# Changing a nanobody against a CHC2 zinc finger protein

The starting design is a 126-residue nanobody directed at a CHC2 zinc finger domain-containing protein from Pelagicoccus sp. SDUM812002.

Target sequence: MGKYVNKDSVLRIKKAVEICDHIQSQFPLRRDGELLRGCSPFCGDPRNQCLAVDRTKQRFRCERTGIAGDVIEFEMRSNGIEFVEAVEMLALEYDVYIEYGRTRGFENRRRLNRQ

Starting nanobody: QVQLQESGGGLVQAGGSLRLSCAASGNIFGVIVMGWYRQAPGKERELVASIARRGYTKYADSVKGRFTISRDNAKNTVYLQMNSLKPEDTAVYYCAALAWDPDSSGRPRPDDYEYWGQGTQVTVSS

The two are predicted to dock like this:
Amino acid sequence: MGKYVNKDSVLRIKKAVEICDHIQSQFPLRRDGELLRGCSPFCGDPRNQCLAVDRTKQRFRCERTGIAGDVIEFEMRSNGIEFVEAVEMLALEYDVYIEYGRTRGFENRRRLNRQ
Amino acid sequence: QVQLQESGGGLVQAGGSLRLSCAASGNIFGVIVMGWYRQAPGKERELVASIARRGYTKYADSVKGRFTISRDNAKNTVYLQMNSLKPEDTAVYYCAALAWDPDSSGRPRPDDYEYWGQGTQVTVSS
Repeated sequence: MGKYVNKDSVLRIKKAVEICDHIQSQFPLRRDGELLRGCSPFCGDPRNQCLAVDRTKQRFRCERTGIAGDVIEFEMRSNGIEFVEAVEMLALEYDVYIEYGRTRGFENRRRLNRQ
Repeated sequence: QVQLQESGGGLVQAGGSLRLSCAASGNIFGVIVMGWYRQAPGKERELVASIARRGYTKYADSVKGRFTISRDNAKNTVYLQMNSLKPEDTAVYYCAALAWDPDSSGRPRPDDYEYWGQGTQVTVSS
């Protein structure tokens, strides 16, 4: 791909997207104390309740496989897509402005097409 | 533990159309990407098109605008609509799936498909 999304844009995504609500829109989750739990797509077993989602930390973990991360990692791993693709799709879904660029500043500002 | 069944291949004249189907069965919960690869004689197998769980699609440059991948979630079936076919599209087309599988010792990577169909021949004549 060659594109990079700048750090401010990644932060805007993480602030706009609440991980528990995002995952729960796709997979059933139930409250279990301070965590939400459900079947993990990362272990491929629809009867395995090894997905844990932490609302305070805004992170997930599949206890069987050790796959863990933030909402961007979840989108990447559950759809087989790369980091920039995941950020772009979340930005479109949650109407978040993102910027592209390399090290030397903020030369490439773009609005994502809503298609 | 994922089984893939292709259908729809055949012989067609240049400019014609075909629609390939791939039905997935077995432990489909962990399937994250399905797609089509093709291999012509003497060539490496190449990605034609793929569709991710939430509808993200990818296409080879050589088929953009001519081929469309789609999915029927109720049937766990992926389709490849191939229009404006050219002789260079002649190949064996393979359905492939990337899945998290509890019986697999490895973890899937985005471009490392683990499950394959048997292939269906597409021949485009002039």

All structures and outcomes here are computed, and none is measured. Numbering runs sequentially along each chain, without an antibody scheme.

The nanobody's CDR1 lies along the target loop from Cys39 to Pro46. CDR2 meets a helical region bearing target Gln26, Glu75, Ser78, Asn79 and Glu85, while CDR3 reaches target Phe42, Ile67 and Arg77. Every change is to the nanobody, and each variant is compared with the baseline, the best design so far.

## Ile32→Phe + Pro108→Tyr

Problem: Ile32 in CDR1 rests against target Ser78 and Asn79, while Pro108 in CDR3 has no lasting contact. What happens when both become aromatic?

Solution: Predicted binding is improved, and both changes enter the baseline. Phe32 lies against target Asn79 and Gly80. Tyr108 meets target Cys43, Asp45 and Arg64 and hydrogen-bonds to Asp45 and Asn48. Binder Arg107 also stops crowding the like-charged target Arg77. Any of these could help, so neither change takes the credit alone.

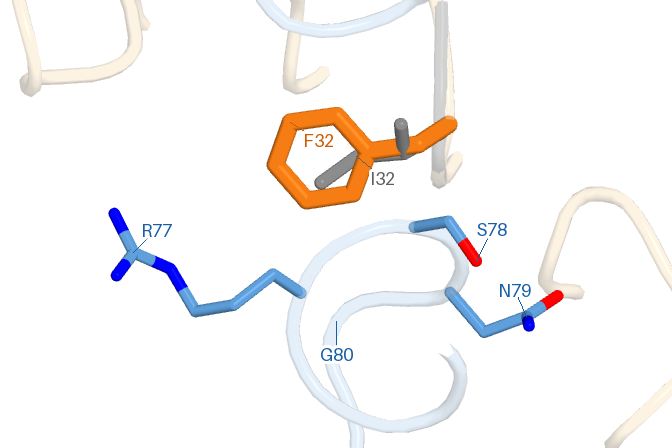
Ile32→Phe near target Ser78, Asn79 and Gly80, with the old side chain gray, the new one orange and target residues blue. The close-ups each come from a single predicted structure, whose polar contacts are dashed; a bond that most other predictions lack is treated as absent in the text.

## Trp100→Tyr

Problem: Trp100 in CDR3 sits against target Pro41, Phe42, Ile67 and Arg77. How does a smaller aromatic fare?

Solution: The variant is more likely to bind, by the model, and becomes the baseline. Tyr100 keeps the contacts with target Pro41, Phe42 and Ile67 and hydrogen-bonds to Arg77, including its backbone. A ring with a hydroxyl probably suits this nonpolar patch with a polar rim.

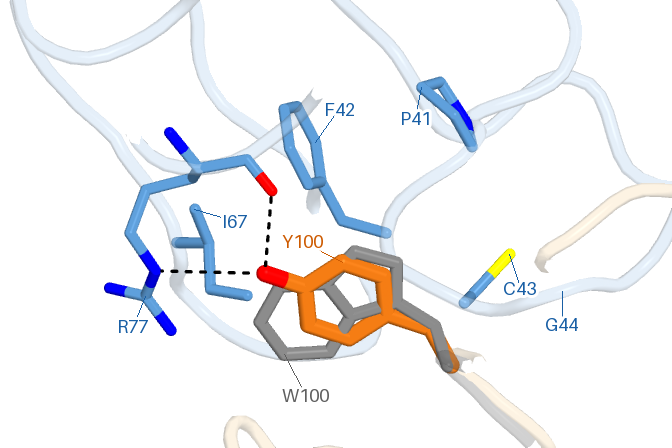
Trp100→Tyr among target Pro41, Phe42, Ile67 and Arg77.

## Arg53→Ser

Problem: Arg53 in CDR2 hydrogen-bonds to target Gln26 and Ser78 and leans on target Phe27. What does a short polar residue do here?

Solution: Predicted binding is greatly reduced, and the model finds no reliable placement for the nanobody. Serine is presumably too short to span these partners.

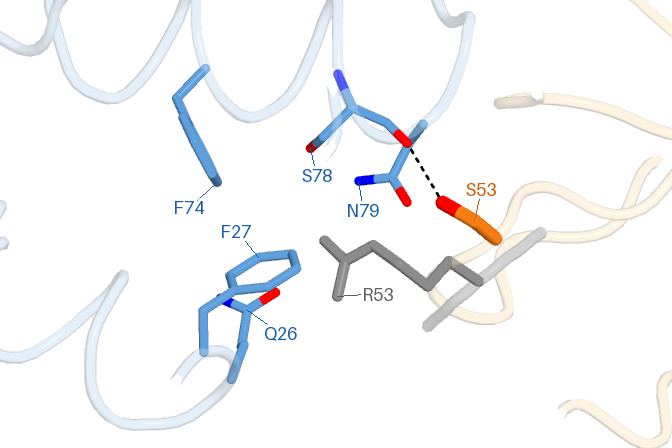
Arg53→Ser near target Gln26, Phe27 and Ser78.

## Asn27→Gly + Tyr108→Lys

Problem: Asn27 in CDR1 hydrogen-bonds to the backbone of target Gly44, and Tyr108 engages target Cys43, Asp45, Asn48 and Arg64. What follows from replacing both?

Solution: The model rates this variant less likely to bind. Gly27 has no lasting contact, Lys108 only grazes target Thr65, and binder Tyr100 leaves target Pro41. Lost hydrogen bonds may be responsible, but this pair cannot show which change matters.

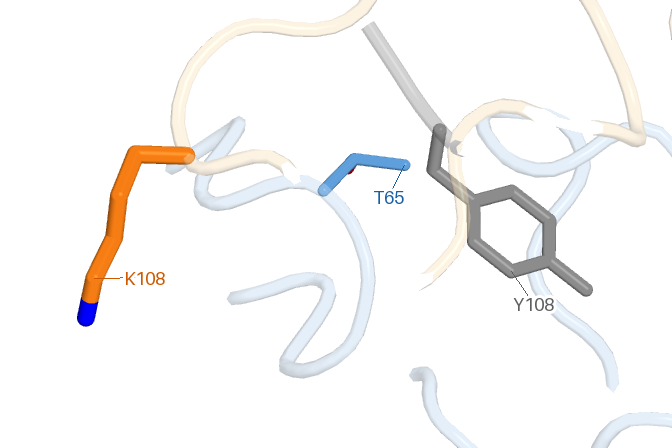
Tyr108→Lys near target Thr65, with the earlier binder overlaid on the variant's pose.

## Phe29→Asp

Problem: Phe29 in CDR1 covers target Cys39, Ser40, Pro41, Gly44, Asp45 and Pro46. How does an acidic side chain compare?

Solution: Predicted binding falls sharply, with no dependable pose. Aspartate probably cannot replace the ring's broad nonpolar surface, and it would bring negative charge near target Asp45.

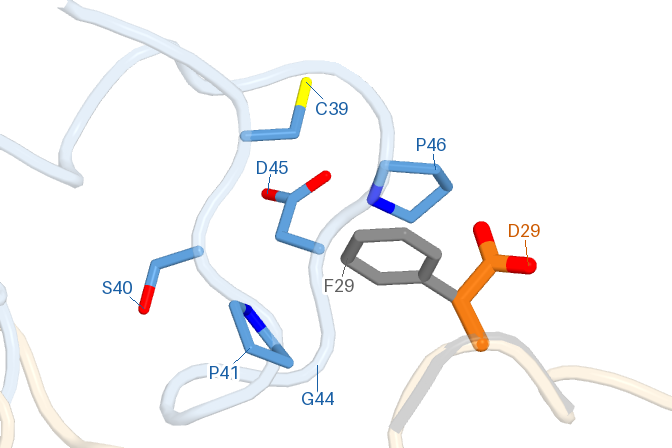
Phe29→Asp overlaid on the baseline pose, beside the target loop from Cys39 to Pro46.

## Tyr56→Lys

Problem: Tyr56 in CDR2 contacts target Ile81 and Met89, with target Glu75 and Glu85 nearby. What is the effect of a positive charge?

Solution: The variant is far less likely to bind, by the model, and its placement is uncertain. Despite the nearby acids, the immediate partners are hydrophobic and probably accommodate a charge poorly.

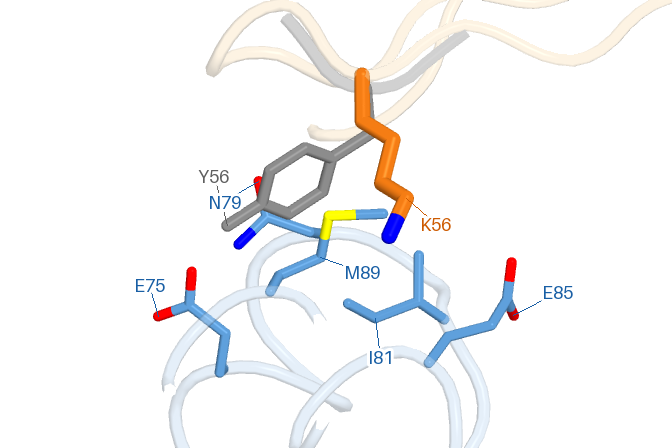
Tyr56→Lys overlaid on the baseline pose, near target Glu75, Ile81, Glu85 and Met89.

## Lys58→Asp

Problem: Lys58 in CDR2 forms a salt bridge with target Glu85. What if its charge is reversed?

Solution: A large reduction in predicted binding follows, and no trustworthy complex emerges. The likely cause is that attraction to target Glu85 turns into repulsion.

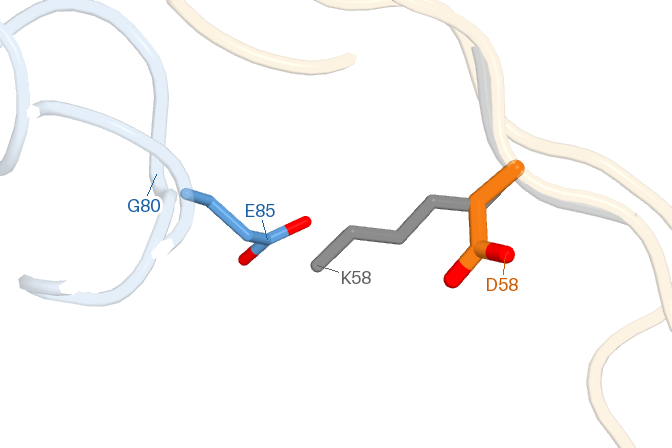
Lys58→Asp overlaid on the baseline pose, near target Gly80 and Glu85.

## Phe29→Tyr + Arg54→Ser

Problem: Phe29 covers the target's Cys39 to Pro46 loop. Arg54 in CDR2 forms salt bridges with target Glu75 and Glu93 and touches Gln26 and Asn79. How does this pair of changes fare?

Solution: Predicted binding is much reduced, and the model cannot settle on a pose. Serine cannot form those salt bridges, and tyrosine's hydroxyl may fit the loop poorly, but the two effects are not separated.

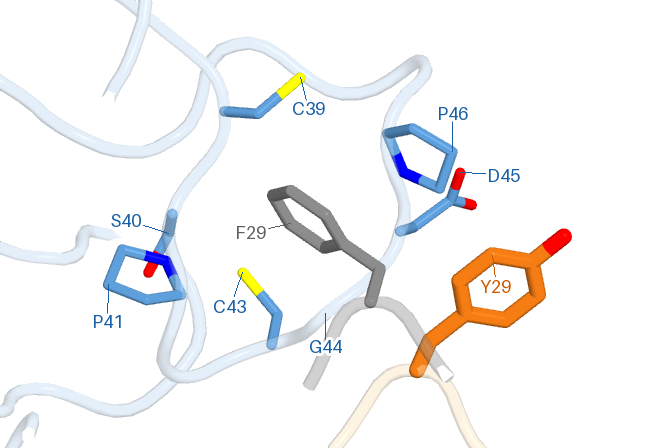
Phe29→Tyr beside the target loop from Cys39 to Pro46.

## Gly30→Arg + Tyr108→Ser

Problem: Gly30 in CDR1 only brushes target Pro41 and Gly44, while Tyr108 hydrogen-bonds to target Asp45 and Asn48. What happens when one grows and the other shrinks?

Solution: By the model, binding becomes far less likely, with no reliable pose to inspect. Arginine might crowd the target loop or distort CDR1, though either change could contribute.

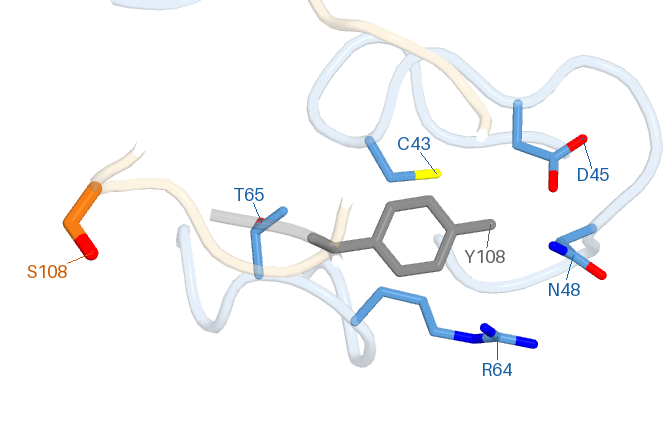
Tyr108→Ser overlaid on the baseline pose, near target Cys43, Asp45, Asn48 and Arg64.

## Phe29→Ser

Problem: Phe29 spreads over the target loop around Pro41 and Pro46. How does a small, uncharged residue do?

Solution: Predicted binding is again greatly reduced, and the pose is uncertain. Since serine is neutral, aspartate's charge is probably not the whole explanation at this position. Both lack the ring.

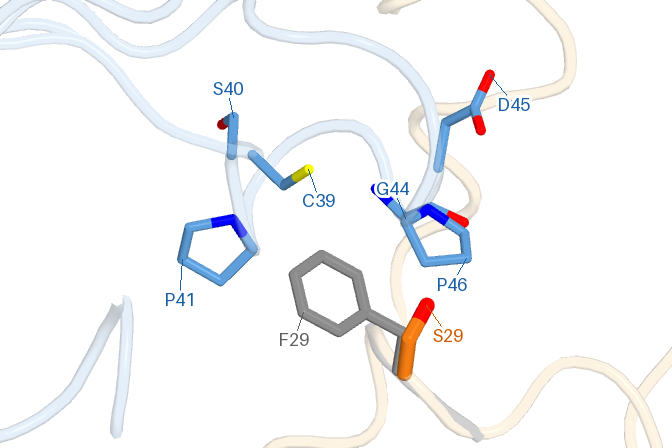
Phe29→Ser overlaid on the baseline pose, beside target Pro41, Gly44 and Pro46.

## Asn27→Arg

Problem: Asn27 hydrogen-bonds to the backbone of target Gly44. What does a longer hydrogen-bond donor do?

Solution: The model finds this variant much less likely to bind. Arg27 holds no lasting contact, and binder Phe29, Phe32 and Arg54 lose touch with target Asp45, Asn79 and Glu75, respectively. The compact asparagine may help seat CDR1.

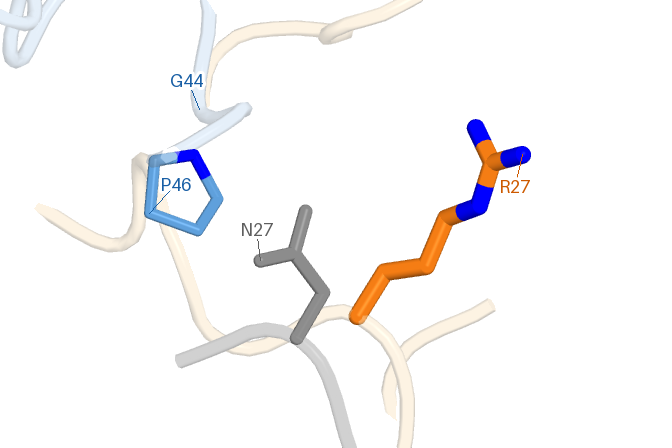
Asn27→Arg near target Gly44 and Pro46.

## Tyr56→Phe + Arg109→Lys

Problem: Tyr56 rests on target Ile81 and Met89, and Arg109 in CDR3 skims target Phe42 and Thr65. What do these conservative changes bring?

Solution: Predicted binding is essentially unchanged, so the baseline stays. Phe56 contacts target Ile81 and Glu85, and Lys109 remains peripheral. The hydroxyl of Tyr56 appears dispensable.

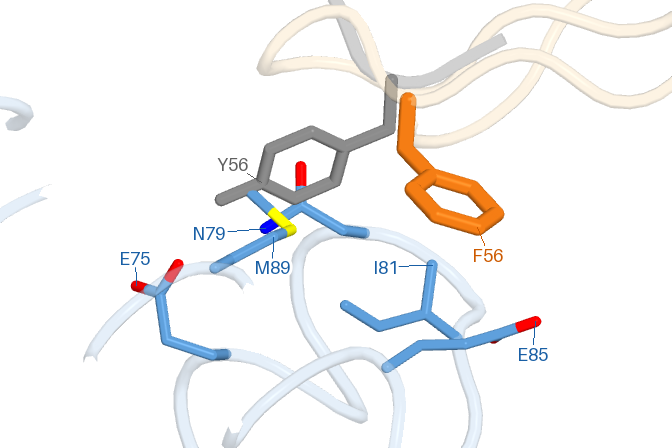
Tyr56→Phe near target Ile81, Glu85 and Met89.

## Tyr56→Leu

Problem: Tyr56 presents a ring to target Ile81 and Met89. How does an aliphatic side chain compare?

Solution: The variant is about as likely to bind, by the model, and is not kept. Leu56 lies against target Glu85 and Met89. Together with the lysine and phenylalanine variants, this suggests that hydrophobic character matters more here than a ring.

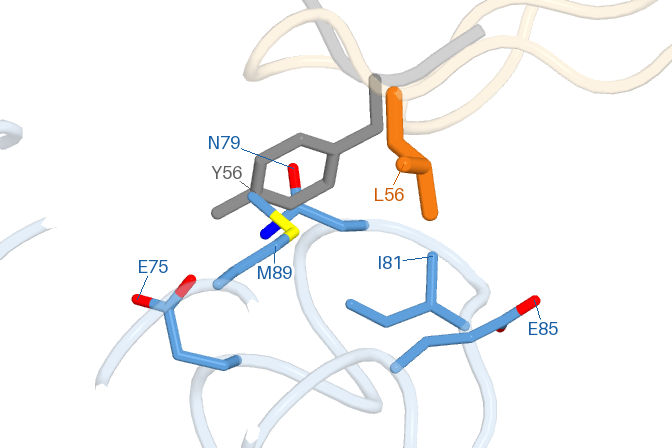
Tyr56→Leu near target Ile81, Glu85 and Met89.

## Asn27→Val + Gly30→Pro

Problem: Asn27 bonds to the backbone of target Gly44, and Gly30 lightly touches target Pro41 and Gly44. What comes of stiffer, nonpolar residues?

Solution: Predicted binding drops steeply, and the nanobody shifts. Val27 has no stable partner, while Pro30 meets target Phe27 and Pro41. Binder Phe32 moves toward target Pro41 and Phe42, and binder Tyr56 and Tyr100 lose target Ile81 and Pro41, respectively. Either change may reshape CDR1, and the new contacts apparently do not compensate.

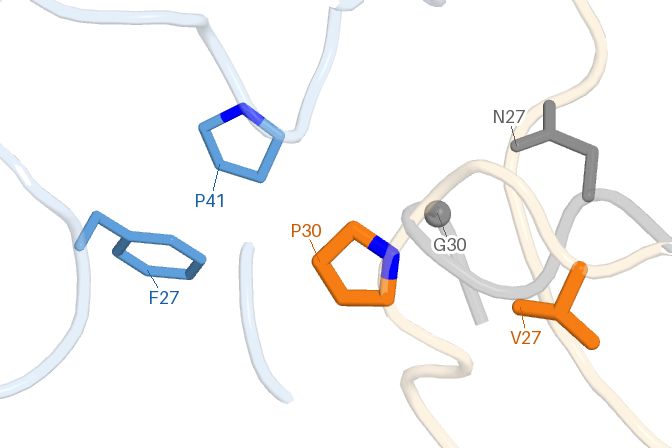
Asn27→Val + Gly30→Pro near target Phe27 and Pro41, with the earlier binder overlaid on the variant's pose.

## Tyr100→Trp + Tyr108→Thr

Problem: Tyr100 hydrogen-bonds to target Arg77, and Tyr108 to target Asp45 and Asn48. What happens when both tyrosines are exchanged?

Solution: Predicted binding is reduced. Trp100 still covers target Pro41, Phe42, Ile67 and Arg77 but lacks the hydrogen bonds, and Thr108 just grazes target Cys43 and Thr65. This fits the earlier preference for Tyr100, although Thr108 may contribute.

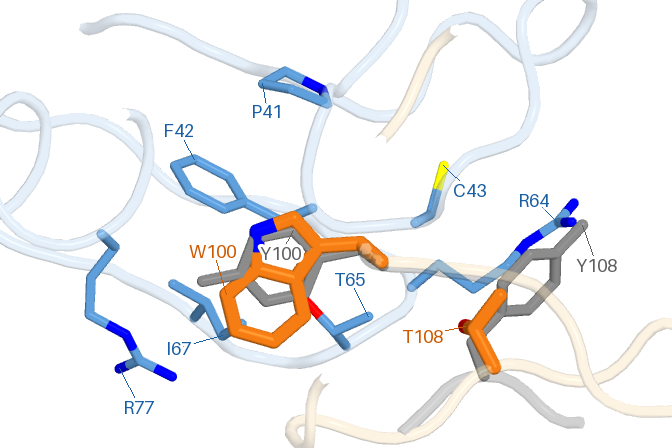
Tyr100→Trp + Tyr108→Thr near target Pro41, Phe42, Cys43, Thr65, Ile67 and Arg77.

## Tyr108→Lys

Problem: Tyr108 engages target Cys43, Asp45, Asn48 and Arg64. What does lysine do as the only change?

Solution: Predicted binding is roughly unchanged, and the baseline stands. Lys108 makes no lasting contact, and binder Tyr100 and Pro110 each lose a hydrogen bond to target Arg77. The contacts do not explain why this costs so little. The earlier loss with Asn27→Gly + Tyr108→Lys therefore probably comes from Gly27 or from the combination.

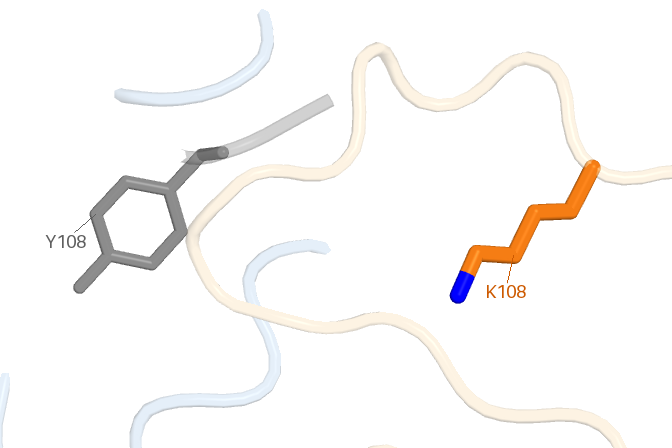
Tyr108→Lys with the earlier binder overlaid on the variant's pose and no target residue close enough to draw.

## The final design

The best design carries Ile32→Phe + Trp100→Tyr + Pro108→Tyr. Its predicted binding is greatly improved over the start, and the model is confident of its interface.

Final nanobody: QVQLQESGGGLVQAGGSLRLSCAASGNIFGVFVMGWYRQAPGKERELVASIARRGYTKYADSVKGRFTISRDNAKNTVYLQMNSLKPEDTAVYYCAALAYDPDSSGRYRPDDYEYWGQGTQVTVSS

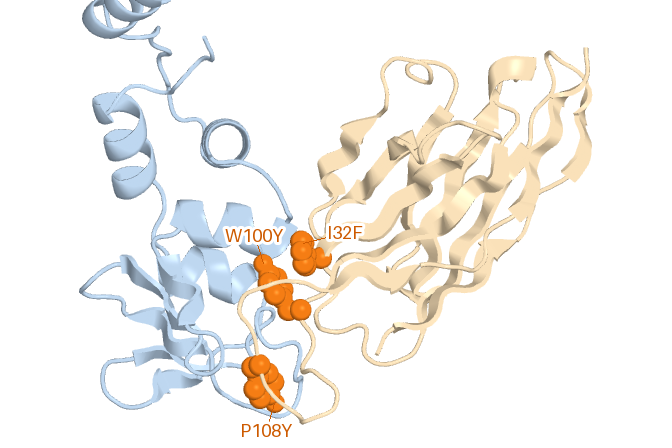
The whole final complex, with the target pale blue, the binder pale orange and the changed side chains as orange spheres.

## What this target wants

In CDR1, the predictions favor Phe29 across the target's Cys39 to Pro46 loop and Asn27 at the backbone of target Gly44. Phe32 and Gly30 are reasonable to keep, though neither is changed in isolation.

In CDR2, they favor the long Arg53 for target Gln26 and Ser78, a positive residue at 58 for target Glu85, and tyrosine, phenylalanine or leucine at 56 near target Ile81 and Met89. Arg54 complements target Glu75 and Glu93, but its evidence comes from a paired change.

In CDR3, they favor tyrosine over tryptophan at 100, combining nonpolar contact with hydrogen bonds to target Arg77. Position 108 tolerates lysine despite tyrosine's extensive contacts.

The predictions argue against small polar residues at binder positions 29 and 53, arginine at 27, lysine at 56 and an acid at 58.